Designing a minibinder against a Dysgonomonas YhcH/YjgK/YiaL family protein

A glutamate, set in a strand and ringed by binder side chains, is the most distinctive residue of this site on a YhcH/YjgK/YiaL family protein from Dysgonomonas. All structures and outcomes described here are model predictions, and none has been measured.

The target, possibly one domain of the protein: MTAFLVSSCNEKNVKDWTDKEVEVWLEQSEWNNIGIKPDSSIDKRFFVEQNIINPKSWKAALDFLEKGGFNEKELGRYDLADDGTYVNIEEYTTKDSSHFEAHRKFIDIQYLAKGKEYIRISSLDSVKKIVTEYSPDKDIEFFNKDEYTEHLLDGSNFIVLFPHQPHMPCMKADSNEHVRKVVVKIPFKEIK

The starting minibinder: MITKDELEEEFIRHFLDGETGGDPREVLNDPELAQRLFAPDLTPEDREVLLEFLAERRKVYGIQ

Predicted structure:
């Protein structure tokens, strides 16, 4: 192996990693070792990038999820790190219809402690019909989209939603069901 | 007329889906703040629906 090749690998941004390099990093992390499974919808490359650039907040978030005990915690907000990383625990009844939403400042980790729901996931690459323009104060915009995939939360898995992944949460699975949901918000770090 | 289901949806959008920095427990005991944050266009008739929603939400939280 030449010194040039070794030096290139050491300086390579995660966006330029092979899929195998991404998987090796994930295998060495706590990714699949916190007692709930990472959903197959998760953008693994963005997950690795954000964990590398913001390791303290991601460790705090994943340790919180690993600790569990969500059905015994009081509802509301809990701060997890000093950079604005936090979690909300709330209860509600799942819905028949909603709008897609997207965030620009925060990444969502969504987990269902009780009950089940669908989350629809789409992309920013397709045409959208704006319902509510982006609000910096709330870090949210709402719109409609026709193209999406549908993903179940049922207590066995967690889903991670980055700013490029608009989503429609809280959708009924079989019926309108009472759920207890955990949503962790982690500041999104731009990667140059 | 606003319904309790619509108020639940706005509450969840405000505190769970969006990032607001607020404490939900403060809103549950402050109807004027709740109205400003997630029900700003209430009529006087809708205000009673908001009060009932907040009372029910306090029960979900285990508070009086």
């Amino acid at each position: 192996m030449t010194a040039f090749l070794v030096s290139s690998c050491n300086e390579k941004n995660v966006k330029d990693w092979t899929d195998k390099e991404v998987e090796v990093w994930l295998e060495q992390s706590e990714w699949n070792n916190i007692g709930i499974k990472p959903d197959s919808s998760i953008d693994k490359r963005f997950f690795v990038e954000q964990n590398i650039i913001n390791p303290k907040s991601w460790k705090a978030a994943l340790d919180f999820l690993e600790k569990g005990g969500f059905n015994e915690k009081e509802l509301g907000r809990y701060d997890l790190a000093d950079d604005g990383t936090y979690v909300n625990i709330e209860e509600y009844t799942t819905k028949d219809s909603s709008h897609f939403e997207a965030h620009r400042k925060f990444i969502d980790i969504q987990y269902l402690a009780k009950g089940k729901e669908y989350i629809r996931i789409s992309s920013l690459d397709s045409v959208k019909k704006i319902v509510t323009e982006y609000s910096p104060d709330k870090d949210i915009e709402f719109f409609n989209k026709d193209e999406y995939t549908e993903h179940l939360l049922d207590g066995s898995n967690f889903i991670v939603l980055f700013p490029h992944q608009p989503h429609m949460p809280c959708m009924k699975a079989d019926s309108n069901e009472h759920v207890r949901k955990v949503v962790v918000k982690i500041p999104f770090k731009e990667i140059k | 007329m606003i319904t309790k289901d619509e108020l639940e949806e706005e509450f969840i959008r405000h505190f769970l889906d969006g990032e607001t920095g607020g404490d939900p427990r403060e809103v549950l005991n402050d109807p004027e703040l709740a109205q400003r944050l997630f029900a700003p266009d209430l009529t006087p008739e809708d205000r009673e629906v908001l009060l009932e929603f907040l009372a029910e939400r306090r029960k979900v939280y285990g508070i009086q």

That glutamate is the target's Glu90. Phe11, Ile12 and Leu16 from the binder's first helix lie against it, while Arg57 and Tyr61 reach it from the fourth. The binder ends at residue 64, so every higher number belongs to the target. Each variant is built on, and compared with, the best design so far, the working design.

1. Once Arg13Thr and Leu16Val are introduced, predicted binding is about the same. In the first helix, Thr13 keeps the contact with Phe142 and removes a positive charge near Lys95. Val16 still reaches Glu90 but loses leucine's contacts with Asn88, Tyr92, Lys181 and Val183, while the binder's His14 gains one with Lys138. Charge relief may offset lost packing.

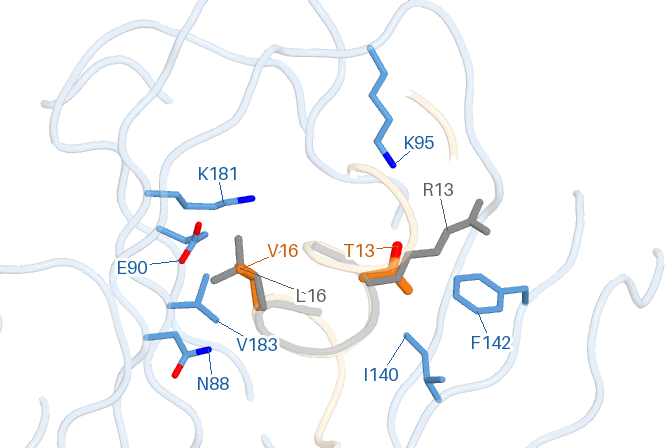
Arg13Thr and Leu16Val near target Glu90, Lys95 and Phe142, with old side chains gray, new ones orange and target residues blue. In every panel, a dashed line is a polar contact in that particular model; the discussion ignores those that don't recur across predictions.

2. The predicted outcome of Arg13Gln and Gly18Ala is an improvement. Gln13 stays against Phe142 without repelling Lys95. In the loop after the first helix, alanine's methyl group rests on Lys138 and Ile140, which glycine only grazed, and the binder's Val60 picks up Glu91. Either substitution could be responsible, and both enter the working design.

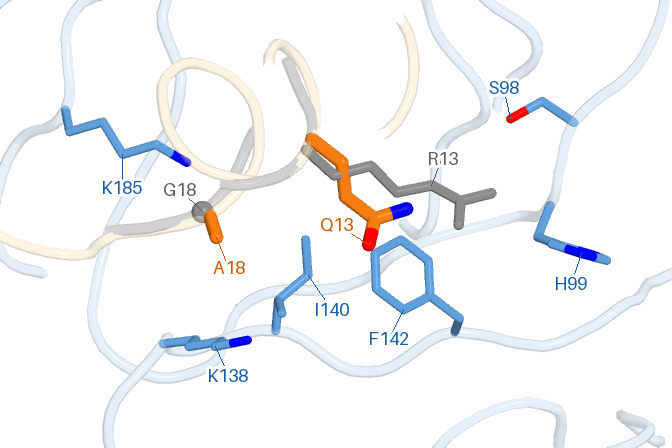
Arg13Gln and Gly18Ala with target Lys138, Ile140 and Phe142.

3. With Glu9Asp and Phe15Leu, the binder is predicted to fall far short of the working design. It cannot be placed reliably, so only the old contacts offer clues. Glu9 formed a salt bridge with Lys95, which the shorter aspartate may struggle to reach. Phe15 bonded to Asn88 through its backbone, so that contact does not explain a need for the ring.

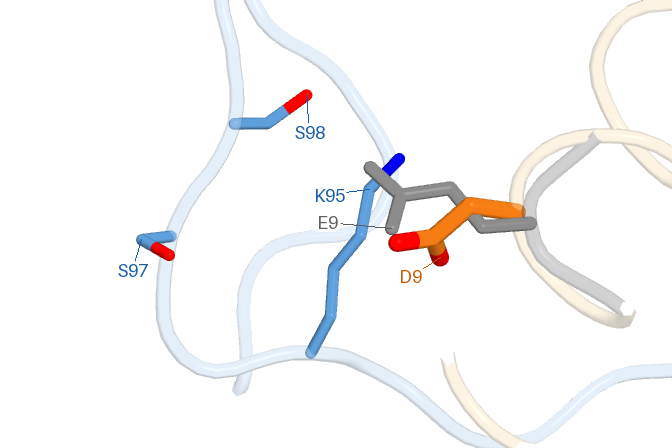
Glu9Asp laid onto the earlier design's pose, near target Lys95, Ser97 and Ser98.

4. For Glu8Leu, Ile12Met and Ala18Ile, predicted binding deteriorates sharply, and the binder's position becomes uncertain. Leucine cannot make Glu8's hydrogen bond to the Thr93 backbone. Methionine is more flexible than the isoleucine that lay across Glu90 and Tyr92, and Ile18 may crowd Lys138 and Ile140. Any of these could contribute.

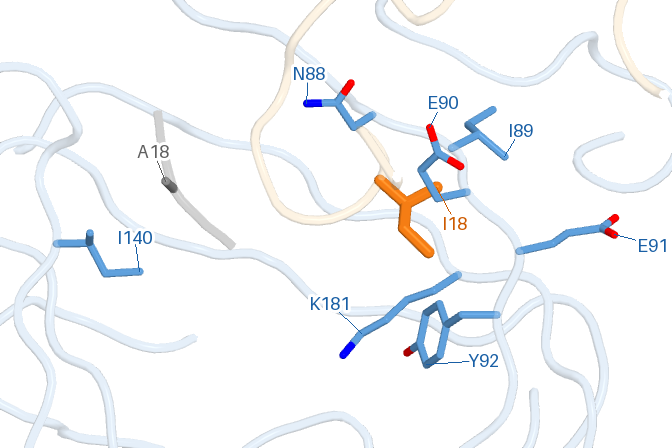
Ala18Ile laid onto the earlier design's pose, with target Asn88, Glu90, Tyr92 and Ile140.

5. Once Ile12Val and Leu16Phe are in place, the modelled binder becomes much weaker. Val12 holds Tyr92 but no longer reaches Glu90. Phe16 touches the same residues as leucine did, so the contacts hardly explain so large a loss. A rigid ring may simply fit this surface less comfortably.

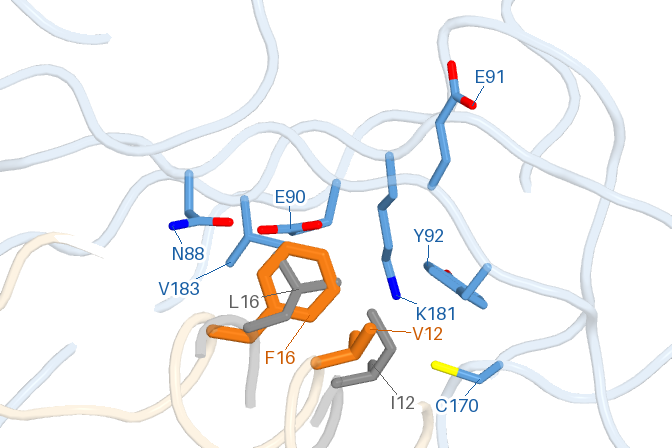
Ile12Val and Leu16Phe with target Asn88, Glu90, Tyr92, Lys181 and Val183.

6. Ile12Met with Leu16Ile brings a large loss in predicted engagement, and no dependable complex emerges. Both original side chains lay over Glu90 and Tyr92, a helical turn apart. The replacements are still hydrophobic, which suggests that shape matters at one or both positions.

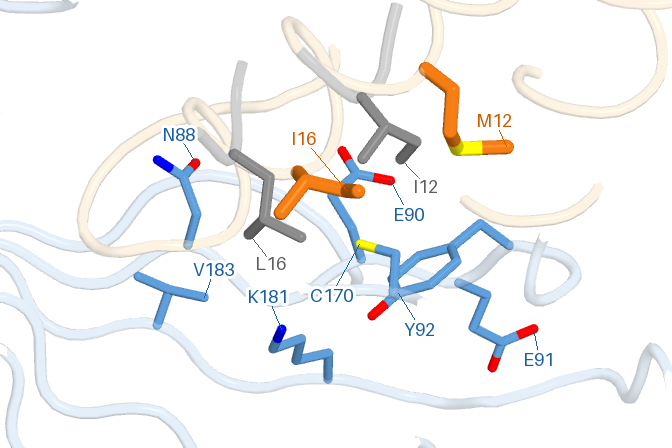
Ile12Met and Leu16Ile laid onto the earlier design's pose, over target Glu90, Tyr92 and Val183.

7. Carrying Asp17Ser, Gly22Ala and Val60Leu, the binder is predicted to outperform the working design. Asp17, at the end of the first helix, put a negative charge beside Glu101. Serine hydrogen bonds to that carboxylate and keeps the backbone bond to Lys185. Ala22 only brushes Arg77, as glycine did, and Leu60 trades valine's contact with Glu91 for glancing ones with Leu75 and Glu91. Serine is the likeliest contributor, although it is not tested alone. All three are carried forward.

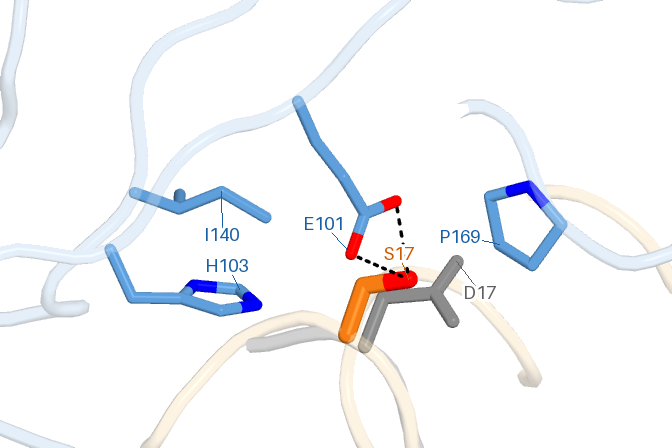
Asp17Ser with target Glu101, His103 and Ile140.

8. With Glu8His, Leu16Phe and Tyr61Arg, computed binding deteriorates severely, leaving no trustworthy placement. The variant alters Glu8's link to Tyr92 and Thr93 and again puts a ring at position 16. It also removes Tyr61, which covered Leu75 and Gly76 and hydrogen bonded to Glu90. Arginine could pair with Glu90 in principle, but it lacks tyrosine's broad aromatic face. The effects cannot be separated.

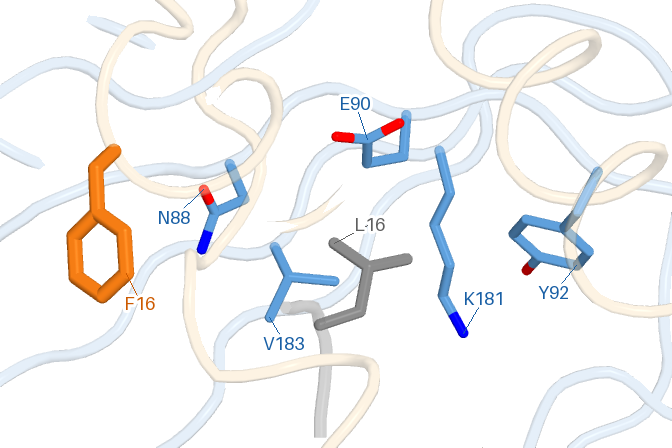
Leu16Phe laid onto the earlier design's pose, with target Asn88, Glu90, Tyr92 and Val183.

9. Once Glu19Ser is introduced, the binder is predicted to bind more tightly. This loop residue gives up a salt bridge with Arg77 and contact with Tyr86, but keeps Phe106 and its backbone bond with Lys138. The serine now touches and hydrogen bonds to Asp139, a neighbour that probably suits a hydroxyl better than another carboxylate. The binder's Gly21 gains a backbone bond to Arg77, while Ala18 slips off Ile140. Ser19 joins the working design.

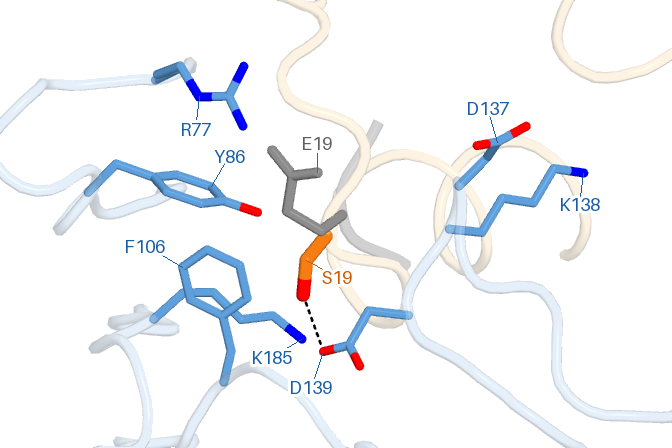
Glu19Ser with target Arg77, Tyr86, Phe106, Lys138 and Asp139.

10. The outcome of Glu9Gln and Ile12Val is essentially no change in predicted engagement. Gln9 only skims Lys95, without the salt bridge, and Val12 retains Tyr92 but not Glu90. In the loop, Ser19 switches its hydrogen bond from Asp139 to Tyr86, and Gly21 releases Arg77. Valine's acceptance here points to Phe16 as the trouble in variant 5, though the background differs.

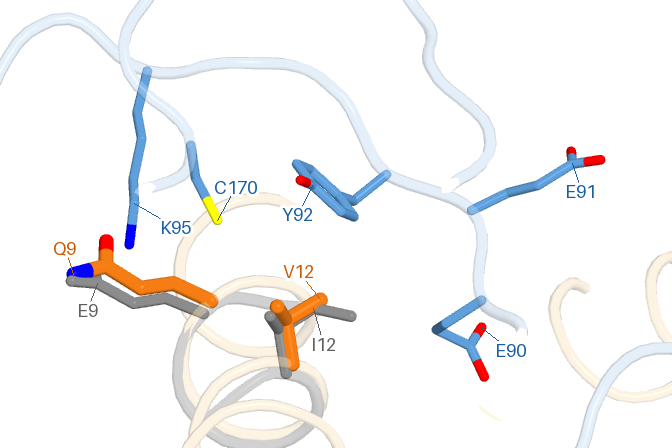
Glu9Gln and Ile12Val with target Glu90, Tyr92 and Lys95.

11. With Leu16Ile and Arg57Val, the binder greatly underperforms the working design in the prediction. Ile16 keeps Glu90 and Tyr92 but loses Asn88, Val183 and the backbone bond to Lys185. Val57 makes no lasting target contact, whereas arginine formed a salt bridge with Glu90 and bonded to the Glu91 backbone. Phe11, Ile12 and Tyr61 also stop packing against Glu90, as though the whole cluster loosens, perhaps for want of its positive charge.

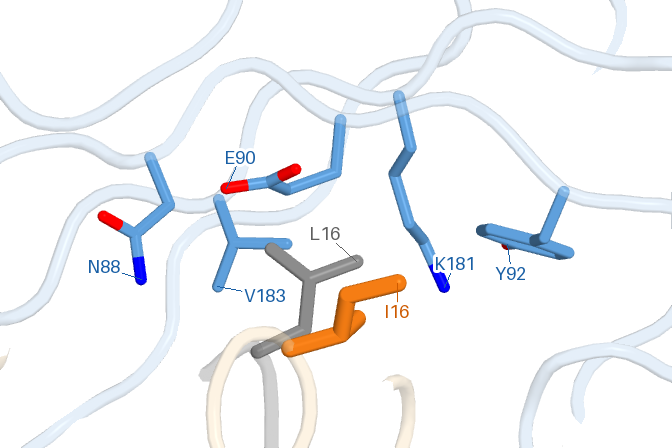
Leu16Ile with target Asn88, Glu90, Tyr92 and Val183.

12. For Glu8Gln, Phe15His and Leu60Gln, predicted binding drops steeply. Gln8 holds neither Tyr92 nor Thr93, His15 preserves the backbone bond to Asn88, and Gln60 stays at the fringe near Leu75 and His178. Phe11 and Tyr61 lose their packing against Glu90, and Leu16 leaves Asn88. New contacts from Ala18 to Tyr86, Pro24 to Gly76 and Leu37 to Lys138 suggest a shifted binder and evidently do not compensate.

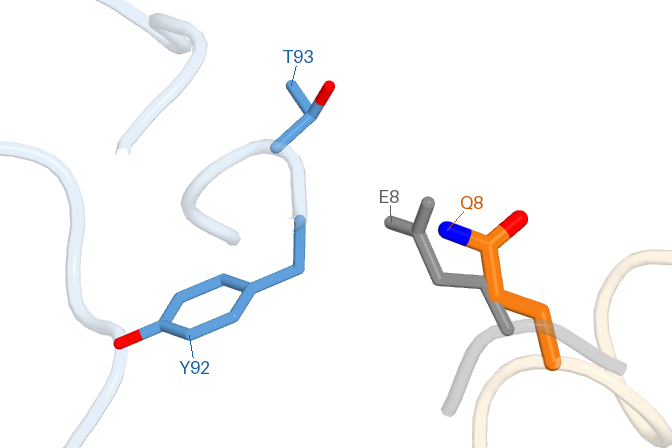
Glu8Gln with target Tyr92 and Thr93.

13. Once Phe11Tyr, Leu16Trp and Gly21Asp are introduced, the binder is expected to be far weaker. Tyr11 and Trp16 both hydrogen bond to Glu90, but the tryptophan loses Tyr92 and the Lys185 backbone bond while reaching Ile89 and Lys181. Asp21 only grazes Arg77, whose backbone partner becomes Thr20. The added hydrogen bonds may not repay the cost of accommodating bulkier side chains.

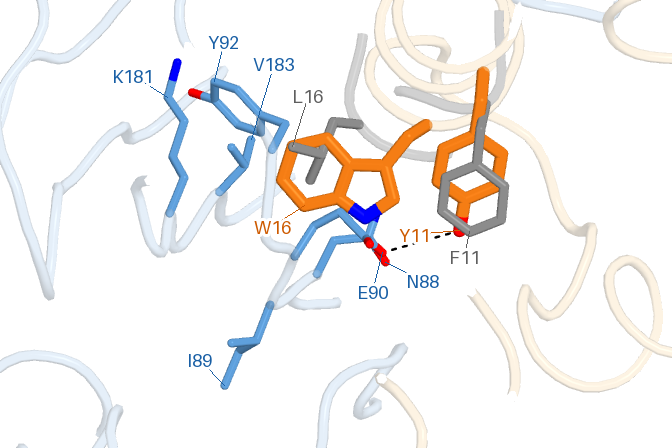
Phe11Tyr and Leu16Trp with target Asn88, Ile89, Glu90, Tyr92 and Lys181.

14. Glu9Gln alone leaves predicted engagement about where it was. Glutamine exchanges the Lys95 salt bridge for a hydrogen bond to Ser98, and the binder's Glu8 pairs with Lys95 instead. The charge at position 9 therefore looks dispensable, so the loss in variant 3 may reflect aspartate's shortness or the change at Phe15.

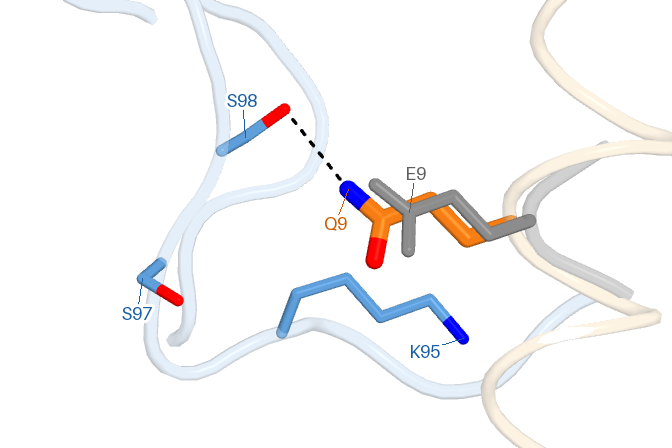
Glu9Gln with target Lys95, Ser97 and Ser98.

15. With Glu8Ala and Leu16Thr, the binder is computed to do far worse than the working design and finds no convincing position. Alanine lacks the reach and polar tip that engaged Tyr92 and Thr93. Threonine puts a short, polar side chain where leucine spanned from Asn88 to Val183. Since the similarly sized valine was tolerated in variant 1, shortness at 16 is probably not the whole explanation.

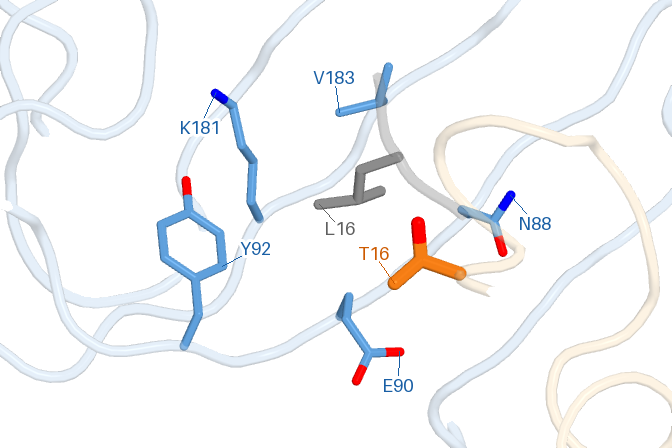
Leu16Thr laid onto the earlier design's pose, with target Asn88, Glu90, Tyr92 and Val183.

16. For Ile12His, predicted binding deteriorates. Histidine keeps Tyr92, loses Glu90 and reaches Cys170, while the binder's Thr20 gains a backbone bond to Tyr86. Valine also lost Glu90 in variant 10 without evident cost, so the likelier cause is a polar ring in a spot suited to an aliphatic side chain.

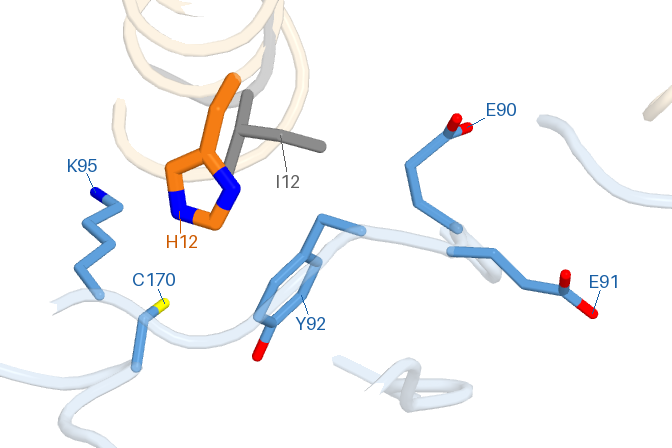
Ile12His with target Glu90, Tyr92 and Cys170.

17. Once Ile12Val is introduced alone, the modelled binder is neither tighter nor weaker to any clear degree. Val12 keeps Tyr92 and lets go of Glu90. As in variant 10, Ser19 turns from Asp139 to Tyr86 and Gly21 loses Arg77. A compact, branched hydrocarbon against Tyr92 seems sufficient, and the working design keeps isoleucine.

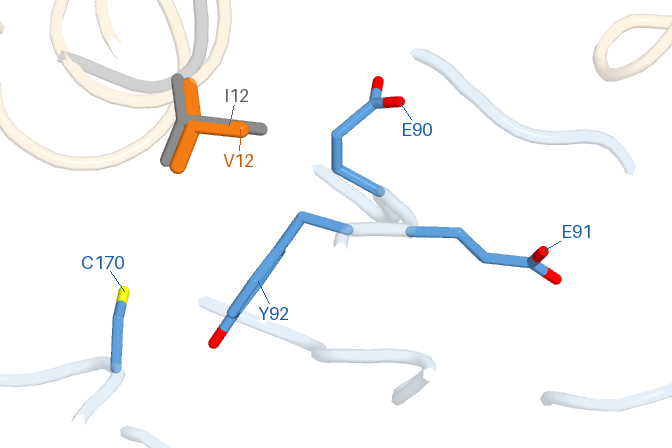
Ile12Val with target Glu90, Glu91, Tyr92 and Cys170.

The best design overall is variant 9, which carries Arg13Gln, Asp17Ser, Gly18Ala, Glu19Ser, Gly22Ala and Val60Leu. It is predicted to bind far better than the start, with a confidently modelled interface.

Its sequence: MITKDELEEEFIQHFLSASTGADPREVLNDPELAQRLFAPDLTPEDREVLLEFLAERRKLYGIQ

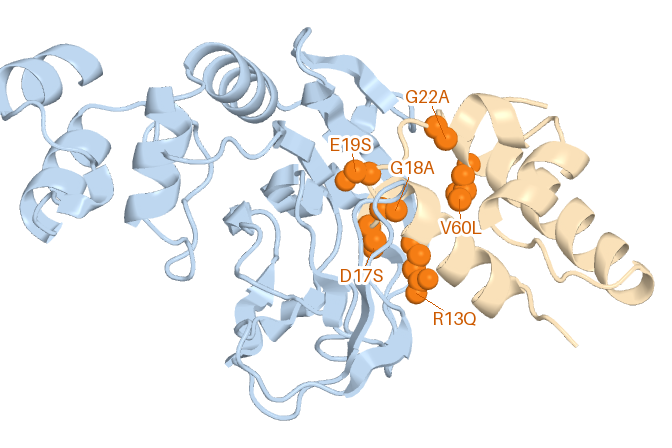
The whole final complex, with the target pale blue, the binder pale orange and side chains that differ from the start as orange spheres.

For this target, the predictions favor preserving the cluster around Glu90 and Tyr92. That means a branched aliphatic residue at binder position 12, either isoleucine or valine, and leucine at 16. They also favor keeping Glu8 against Tyr92 and the Thr93 backbone, Phe11 and Phe15 in the first helix, and Arg57 and Tyr61 as polar partners for Glu90. Those five were changed only in combinations, so their individual importance is inferred. Position 9 accepts glutamate or glutamine.

Around that core, the predictions favor neutral, mostly small side chains: glutamine at 13 near Lys95, serine at 17 beside Glu101, alanine at 18 against Lys138, and serine at 19 by Asp139. Only the last is shown to help on its own. What to avoid, by the same predictions, is a charge facing a like charge on the target, a polar ring at 12, and a bulky aromatic at 16, even one that adds a hydrogen bond.